# Recognition of a Listeria InlB B-repeat by an antibody Fv

A tryptophan set in a loop, between a lysine and an aspartate, is the most distinctive residue of this site. It belongs to the target, an InlB B-repeat-containing protein from Listeria, and the binder is an antibody Fv.

Target sequence: FSGTVTQPLTEAYTAVFDVDGKQTSVTVGANELIKEPTAPTKAGYTFKGWYDAKTGGTKWDFATGKMPAGNITLYAQFTKN

Starting Fv: VH: QVQLQETGGGLVQPGASMKLSCKASGFTYTNASSYWVRQRPGQGLEWVAWIQMDDGETDYNDKVKGRATITRDTSSNTAYLQMSSLTSEDTAVYYCARKYHTNYYWGQGTTVTVSS VL: DIVLTQTPLTLPVSPGQRATISCRASQSLLDYVQNYLQWYQQKPGQPPKLLVYWASNLASGVPARFSGSGSGTDFTLTIHPVEPEDFATYFCQQTLLLPWTFGGGTKLEIK

Every structure here is predicted, and every outcome is computed from those structures rather than measured. Residues are numbered sequentially along each chain, not by an antibody convention. Each variant is compared with the parent sequence, meaning the best design so far.

## 1. Heavy-chain Q52D

Heavy-chain Q52D registers a rise in predicted affinity. In CDR-H2, the glutamine rests against target Tyr51 and hydrogen-bonds to the backbone of target Gly57. The shorter aspartate instead hydrogen-bonds to Tyr51 and forms a salt bridge with target Lys48. Reach or charge could explain the gain, although light-chain contacts also shift, including the loss of a salt bridge to target Lys54. The substitution enters the parent sequence.

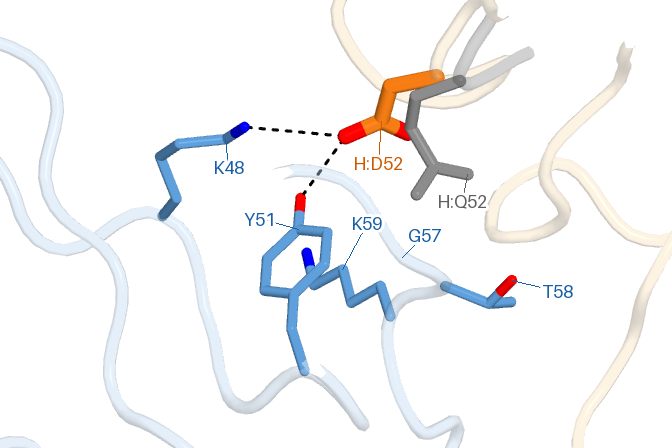
Heavy-chain Q52D, with the old side chain in gray, the new one in orange, and target Lys48, Tyr51, Gly57, Thr58 and Lys59 in blue. Here and below, any dashes link polar atoms that lie close in one sampled model; the description keeps to bonds found in a majority of the models.

## 2. Heavy-chain S33D

In the calculations, heavy-chain S33D appears to compromise binding severely. Ser33 of CDR-H1 lies against target Thr58 and hydrogen-bonds to it. Aspartate keeps that bond and adds others to the target backbone, but heavy-chain Trp50 loses its bond to target Gly57. A larger, charged group probably disturbs its neighbours and is costly to strip of water here.

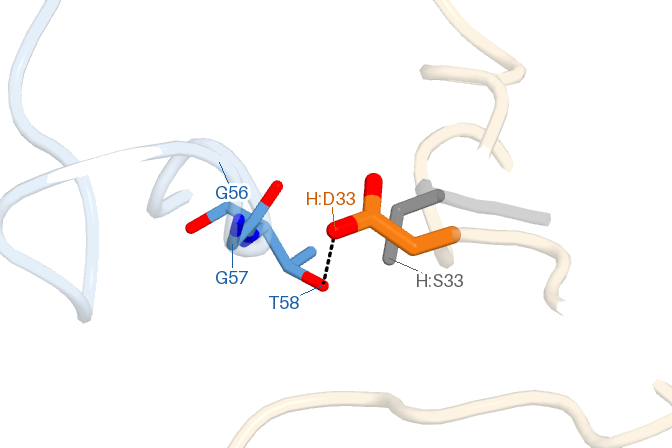
Heavy-chain S33D beside target Gly56, Gly57 and Thr58.

## 3. Heavy-chain S33Y

Our model suggests that heavy-chain S33Y greatly hinders recognition of the target. Tyrosine gives up the serine's bond to target Thr58, reaching instead to target Lys48 and lying across Tyr51, Gly56 and Gly57. Heavy-chain Trp50 loses its packing on Gly56 and its bond to Gly57, so the new ring seems to compete for a surface already occupied.

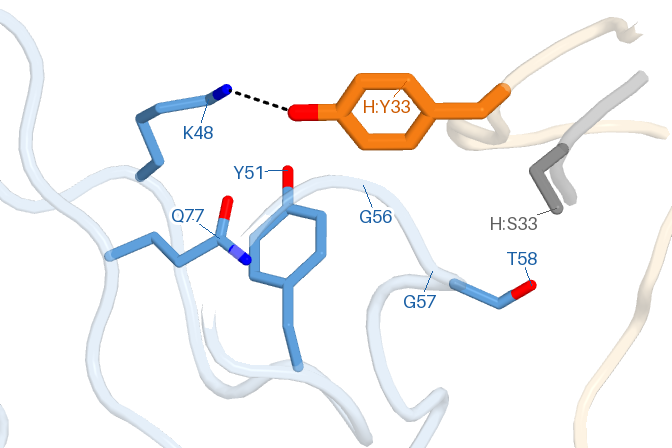
Heavy-chain S33Y with target Lys48, Tyr51, Gly56, Gly57 and Thr58.

## 4. Heavy-chain H101N

With heavy-chain H101N, predicted affinity goes sharply up. The CDR-H3 histidine contacts target Trp60, Asp61, Thr64 and Gly65 and hydrogen-bonds to the Asp61 backbone. Asparagine keeps that bond, stays against Trp60 and Gly65, and adds a hydrogen bond to Thr64. Heavy-chain Thr102 also settles onto Trp60. A compact amide, able to donate and accept hydrogen bonds, appears well matched to this loop. The substitution is carried forward.

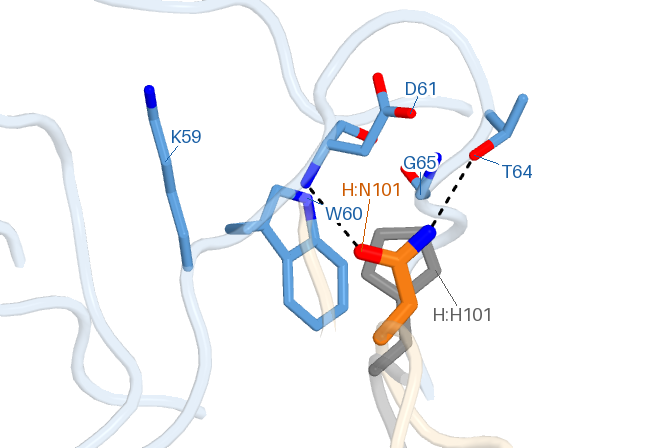
Heavy-chain H101N with target Trp60, Asp61, Thr64 and Gly65.

## 5. Heavy-chain K99S

As computed, heavy-chain K99S appears to weaken binding greatly. The CDR-H3 lysine forms a salt bridge with target Asp52, whereas serine touches and hydrogen-bonds to target Thr58. No other contact changes, which suggests that a neutral hydrogen bond is poor compensation for this ion pair.

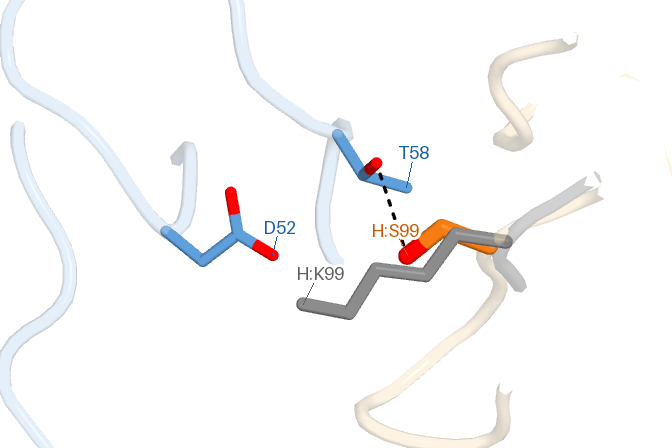
Heavy-chain K99S with target Asp52 and Thr58.

## 6. Heavy-chain N101S

The model indicates that heavy-chain N101S strongly impairs recognition. Serine still meets target Trp60, but loses the asparagine's contact with target Gly65 and its hydrogen bonds to Thr64 and the Asp61 backbone. Although polar, it is probably too short to span the loop.

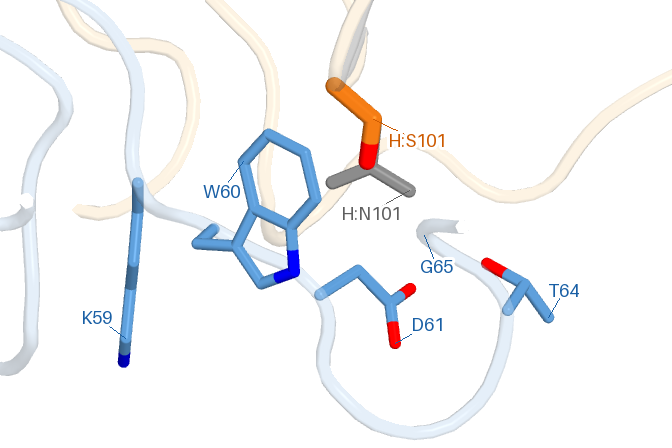
Heavy-chain N101S beside target Trp60, Asp61, Thr64 and Gly65.

## 7. Heavy-chain N101R

Heavy-chain N101R registers a fall in predicted affinity. Arginine trades the asparagine's contacts for a hydrogen bond to the backbone of target Thr64. The adjacent heavy-chain Tyr100 also loses its hold on target Asp61 and Thr64. The long side chain seems to unsettle this part of CDR-H3, and contacts gained elsewhere do not make up for it.

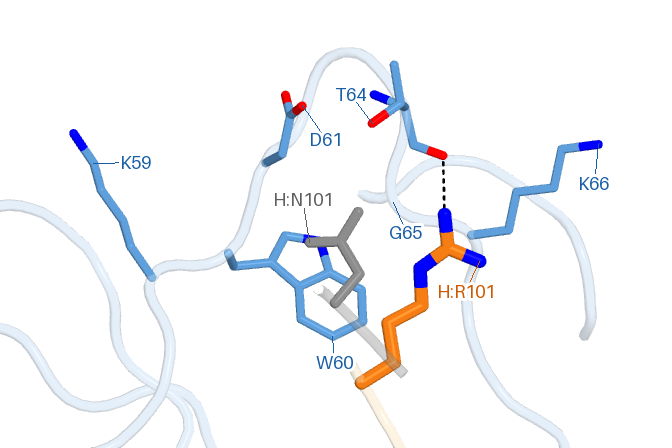
Heavy-chain N101R with target Trp60, Asp61, Thr64, Gly65 and Lys66.

## 8. Heavy-chain D52E

According to the calculations, heavy-chain D52E appears to compromise binding. Glutamate preserves the charge but loses the salt bridge to target Lys48 and the hydrogen bond to target Tyr51, only grazing Tyr51 and Lys59. The extra methylene presumably carries the carboxylate out of register with its partners.

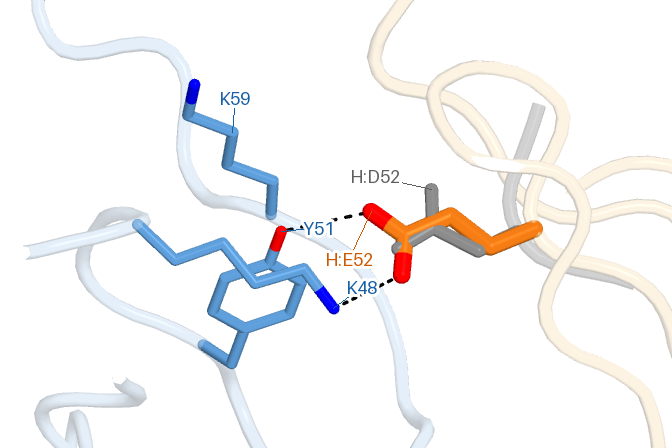
Heavy-chain D52E with target Lys48, Tyr51 and Lys59.

## 9. Heavy-chain N31R

Our model suggests that heavy-chain N31R has little effect on recognition. The CDR-H1 asparagine leans on target Lys59 and Asp61. Arginine keeps these contacts and forms a salt bridge with Asp61, but also brings positive charge close to Lys59. Attraction and repulsion may roughly cancel, and the parent sequence stands.

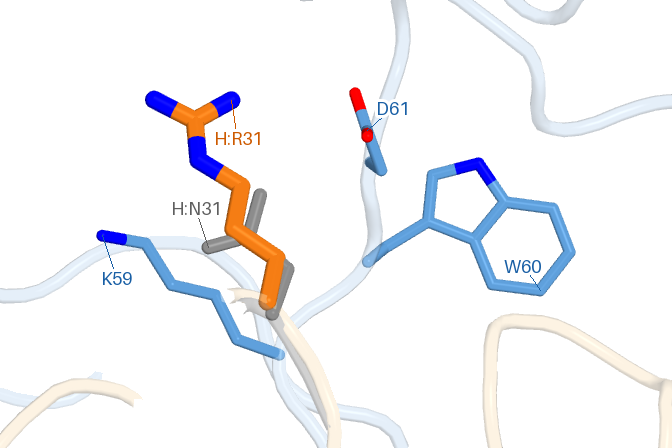
Heavy-chain N31R with target Lys59, Trp60 and Asp61.

## 10. Heavy-chain W50L and light-chain Q34N

With heavy-chain W50L and light-chain Q34N together, predicted affinity goes down. The CDR-H2 tryptophan covers target Gly56 and Gly57 and hydrogen-bonds to the Gly57 backbone, while leucine scarcely reaches that glycine. Heavy-chain Asp52 also loses its salt bridge to target Lys48. In CDR-L1, glutamine and asparagine alike only skim the target near Asn71 and Thr73.

Glycines expose backbone on which a flat ring can lie, so the missing indole is the likelier cause, though neither substitution is tested alone.

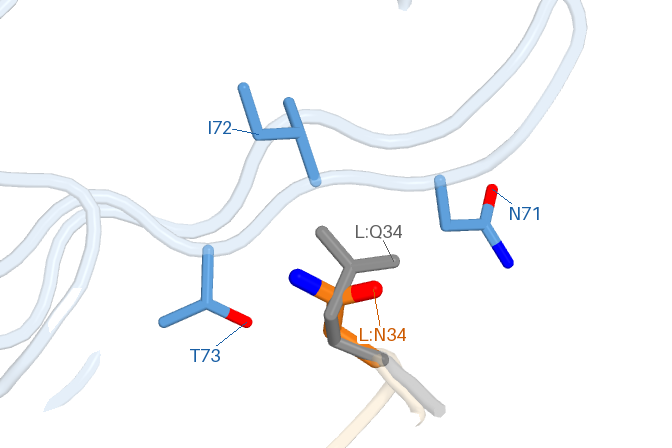
Light-chain Q34N with target Asn71, Ile72 and Thr73.

## 11. Heavy-chain N31G and light-chain V33I

The pairing of heavy-chain N31G with light-chain V33I appears neutral for computed binding. Glycine gives up the asparagine's packing against target Lys59 and Asp61. In CDR-L1, isoleucine keeps the valine's contacts with target Val16 and Asn71 and extends to Thr14. The substitutions may offset each other or may each matter little, and neither is kept.

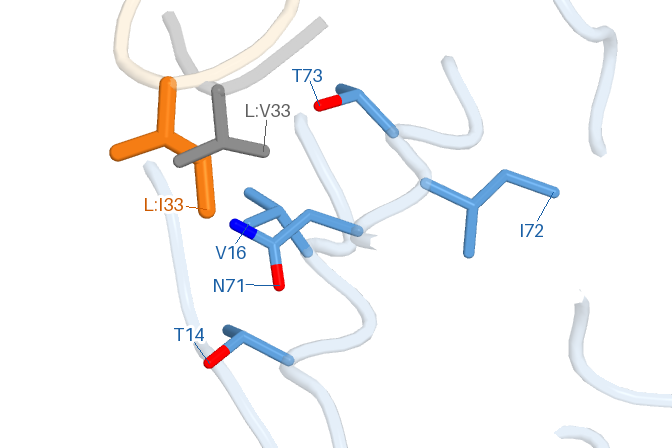
Light-chain V33I with target Thr14, Val16 and Asn71.

## 12. Heavy-chain N31T

In the model, heavy-chain N31T leaves recognition about the same. Threonine remains against target Lys59 and replaces packing on target Asp61 with a hydrogen bond. This position seems tolerant, perhaps because a new polar contact here merely replaces one with water. The parent sequence is unchanged.

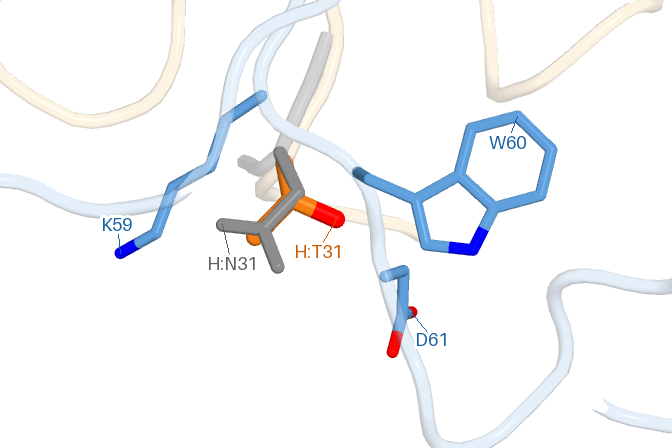
Heavy-chain N31T beside target Lys59, Trp60 and Asp61.

## 13. Heavy-chain D52N

For heavy-chain D52N, predicted affinity is essentially flat. Asparagine keeps the hydrogen bond to target Tyr51 but loses the salt bridge to target Lys48, and some contacts shift elsewhere. Since glutamine and glutamate both fare worse than aspartate, short reach and the bond to Tyr51 probably matter more than charge. Aspartate stays in the parent sequence.

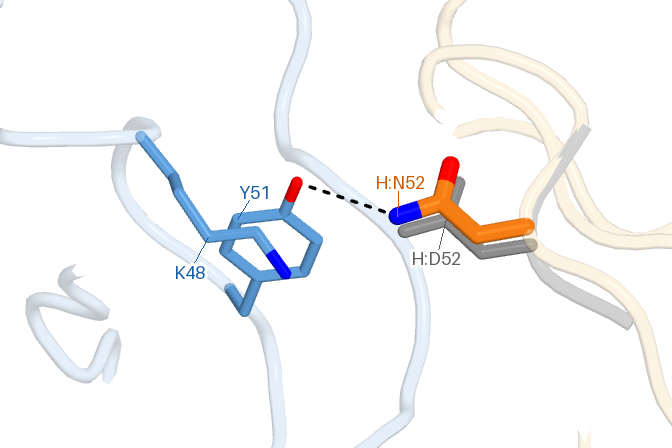
Heavy-chain D52N with target Lys48 and Tyr51.

## 14. Heavy-chain S33G

By the calculations, heavy-chain S33G appears to weaken binding. Glycine hydrogen-bonds to target Thr58 through its own backbone, but the serine's side-chain bond and packing are gone. Taken with the aspartate and tyrosine variants, this points to a confined space that a small hydroxyl side chain fills usefully.

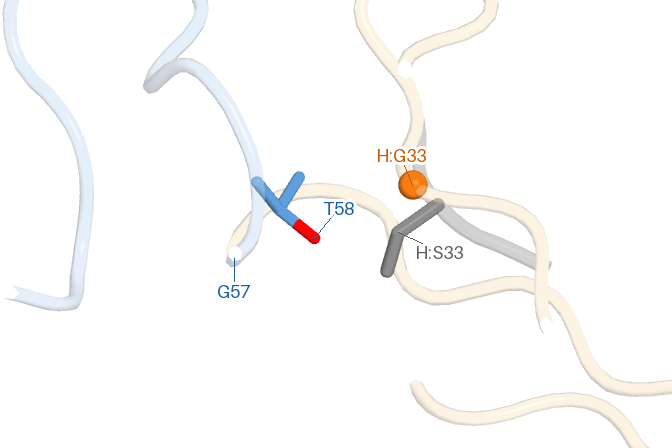
Heavy-chain S33G with target Gly57 and Thr58.

## 15. Heavy-chain D52L and light-chain V33H

Our model suggests that heavy-chain D52L with light-chain V33H severely hinders recognition. Leucine still rests on target Tyr51 but can neither hydrogen-bond to it nor pair with target Lys48. Histidine retains the valine's contact with target Asn71 and loses that with Val16. Heavy-chain Trp50 also loses its bond to the backbone of target Gly57. Both a polar and a nonpolar patch suffer, so the decline cannot be assigned to either substitution.

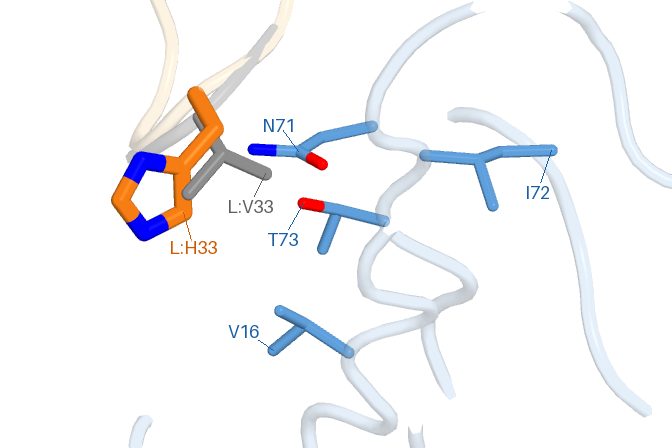
Light-chain V33H with target Val16, Asn71, Ile72 and Thr73.

## 16. Heavy-chain N31K and light-chain D31E

Heavy-chain N31K and light-chain D31E together register a rise in predicted affinity. Lysine preserves the asparagine's packing on target Lys59 and Asp61 and adds a salt bridge to Asp61. In CDR-L1, glutamate stays against target Tyr75, giving up the aspartate's hydrogen bond to it while gaining a salt bridge to target Lys54.

Arginine at heavy-chain position 31 also pairs with Asp61, without benefit, so that bridge alone is no guarantee. The gain may come from lysine avoiding the close repulsion with Lys59, from the glutamate's longer reach, or from both. The two substitutions enter the parent sequence.

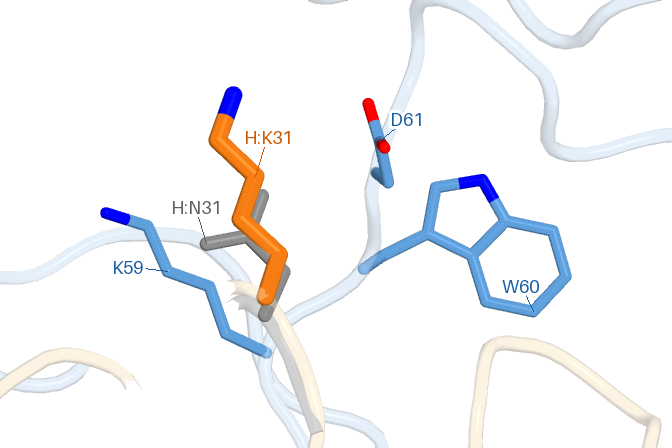
Heavy-chain N31K with target Lys59, Trp60 and Asp61.

## 17. Heavy-chain D52E and N101I

As computed, heavy-chain D52E with heavy-chain N101I appears to compromise binding greatly. Glutamate leaves target Lys48 and Tyr51 for target Lys59, and heavy-chain Asp55 loses its own salt bridge to Lys48. Isoleucine lies against target Trp60 and Pro68 but cannot reproduce the asparagine's hydrogen bonds. D52E is already unfavorable alone in an earlier parent sequence, and N101I plausibly adds to the loss, though it is never isolated.

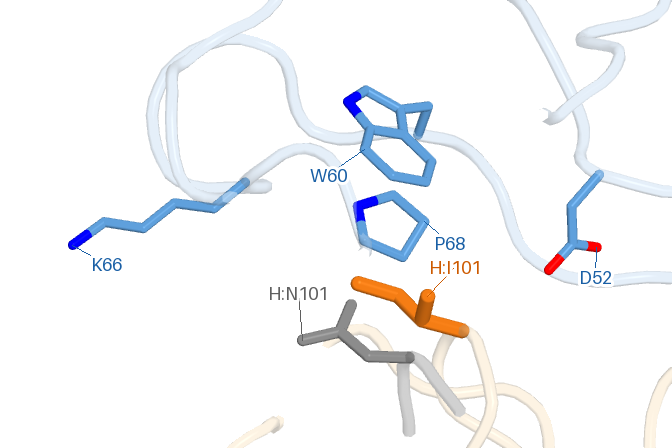
Heavy-chain N101I, with the old binder laid onto the new pose, beside target Asp52, Trp60, Lys66 and Pro68.

## What the target asks of a binder

Variant 16 is the best design overall, carrying heavy-chain N31K, Q52D and H101N with light-chain D31E. Its predicted binding is far better than that of the starting Fv, and its interface is modelled with confidence.

Final Fv: VH: QVQLQETGGGLVQPGASMKLSCKASGFTYTKASSYWVRQRPGQGLEWVAWIDMDDGETDYNDKVKGRATITRDTSSNTAYLQMSSLTSEDTAVYYCARKYNTNYYWGQGTTVTVSS VL: DIVLTQTPLTLPVSPGQRATISCRASQSLLEYVQNYLQWYQQKPGQPPKLLVYWASNLASGVPARFSGSGSGTDFTLTIHPVEPEDFATYFCQQTLLLPWTFGGGTKLEIK

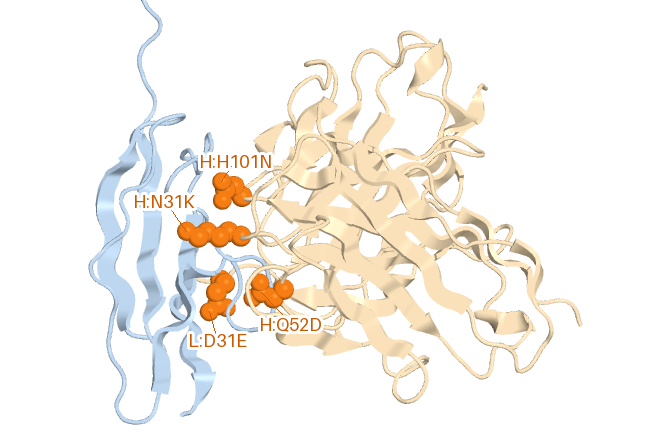
The whole final complex, with the target in pale blue, the binder in pale orange, and side chains that differ from the start as orange spheres.

The predictions favor short polar side chains of closely matched length at three heavy-chain positions. Asparagine at 101 engages the loop around target Trp60, aspartate or asparagine at 52 bonds to target Tyr51, and serine at 33 fits against target Thr58. They also favor keeping heavy-chain Lys99 opposite target Asp52 and, less certainly, heavy-chain Trp50 over target Gly56 and Gly57.

Heavy-chain position 31 is more permissive. Lysine there and glutamate at light-chain position 31 are favored as a pair, facing target Asp61 and Lys54. Valine or isoleucine at light-chain position 33 maintains contact with target Val16, though the evidence comes only from double variants.

The predictions disfavor bulk, negative charge or no side chain at heavy-chain position 33, a longer side chain at 52, and replacements at 101 that forfeit the asparagine's hydrogen bonds. Throughout, they tend to reward a new contact only when the important contacts around it survive.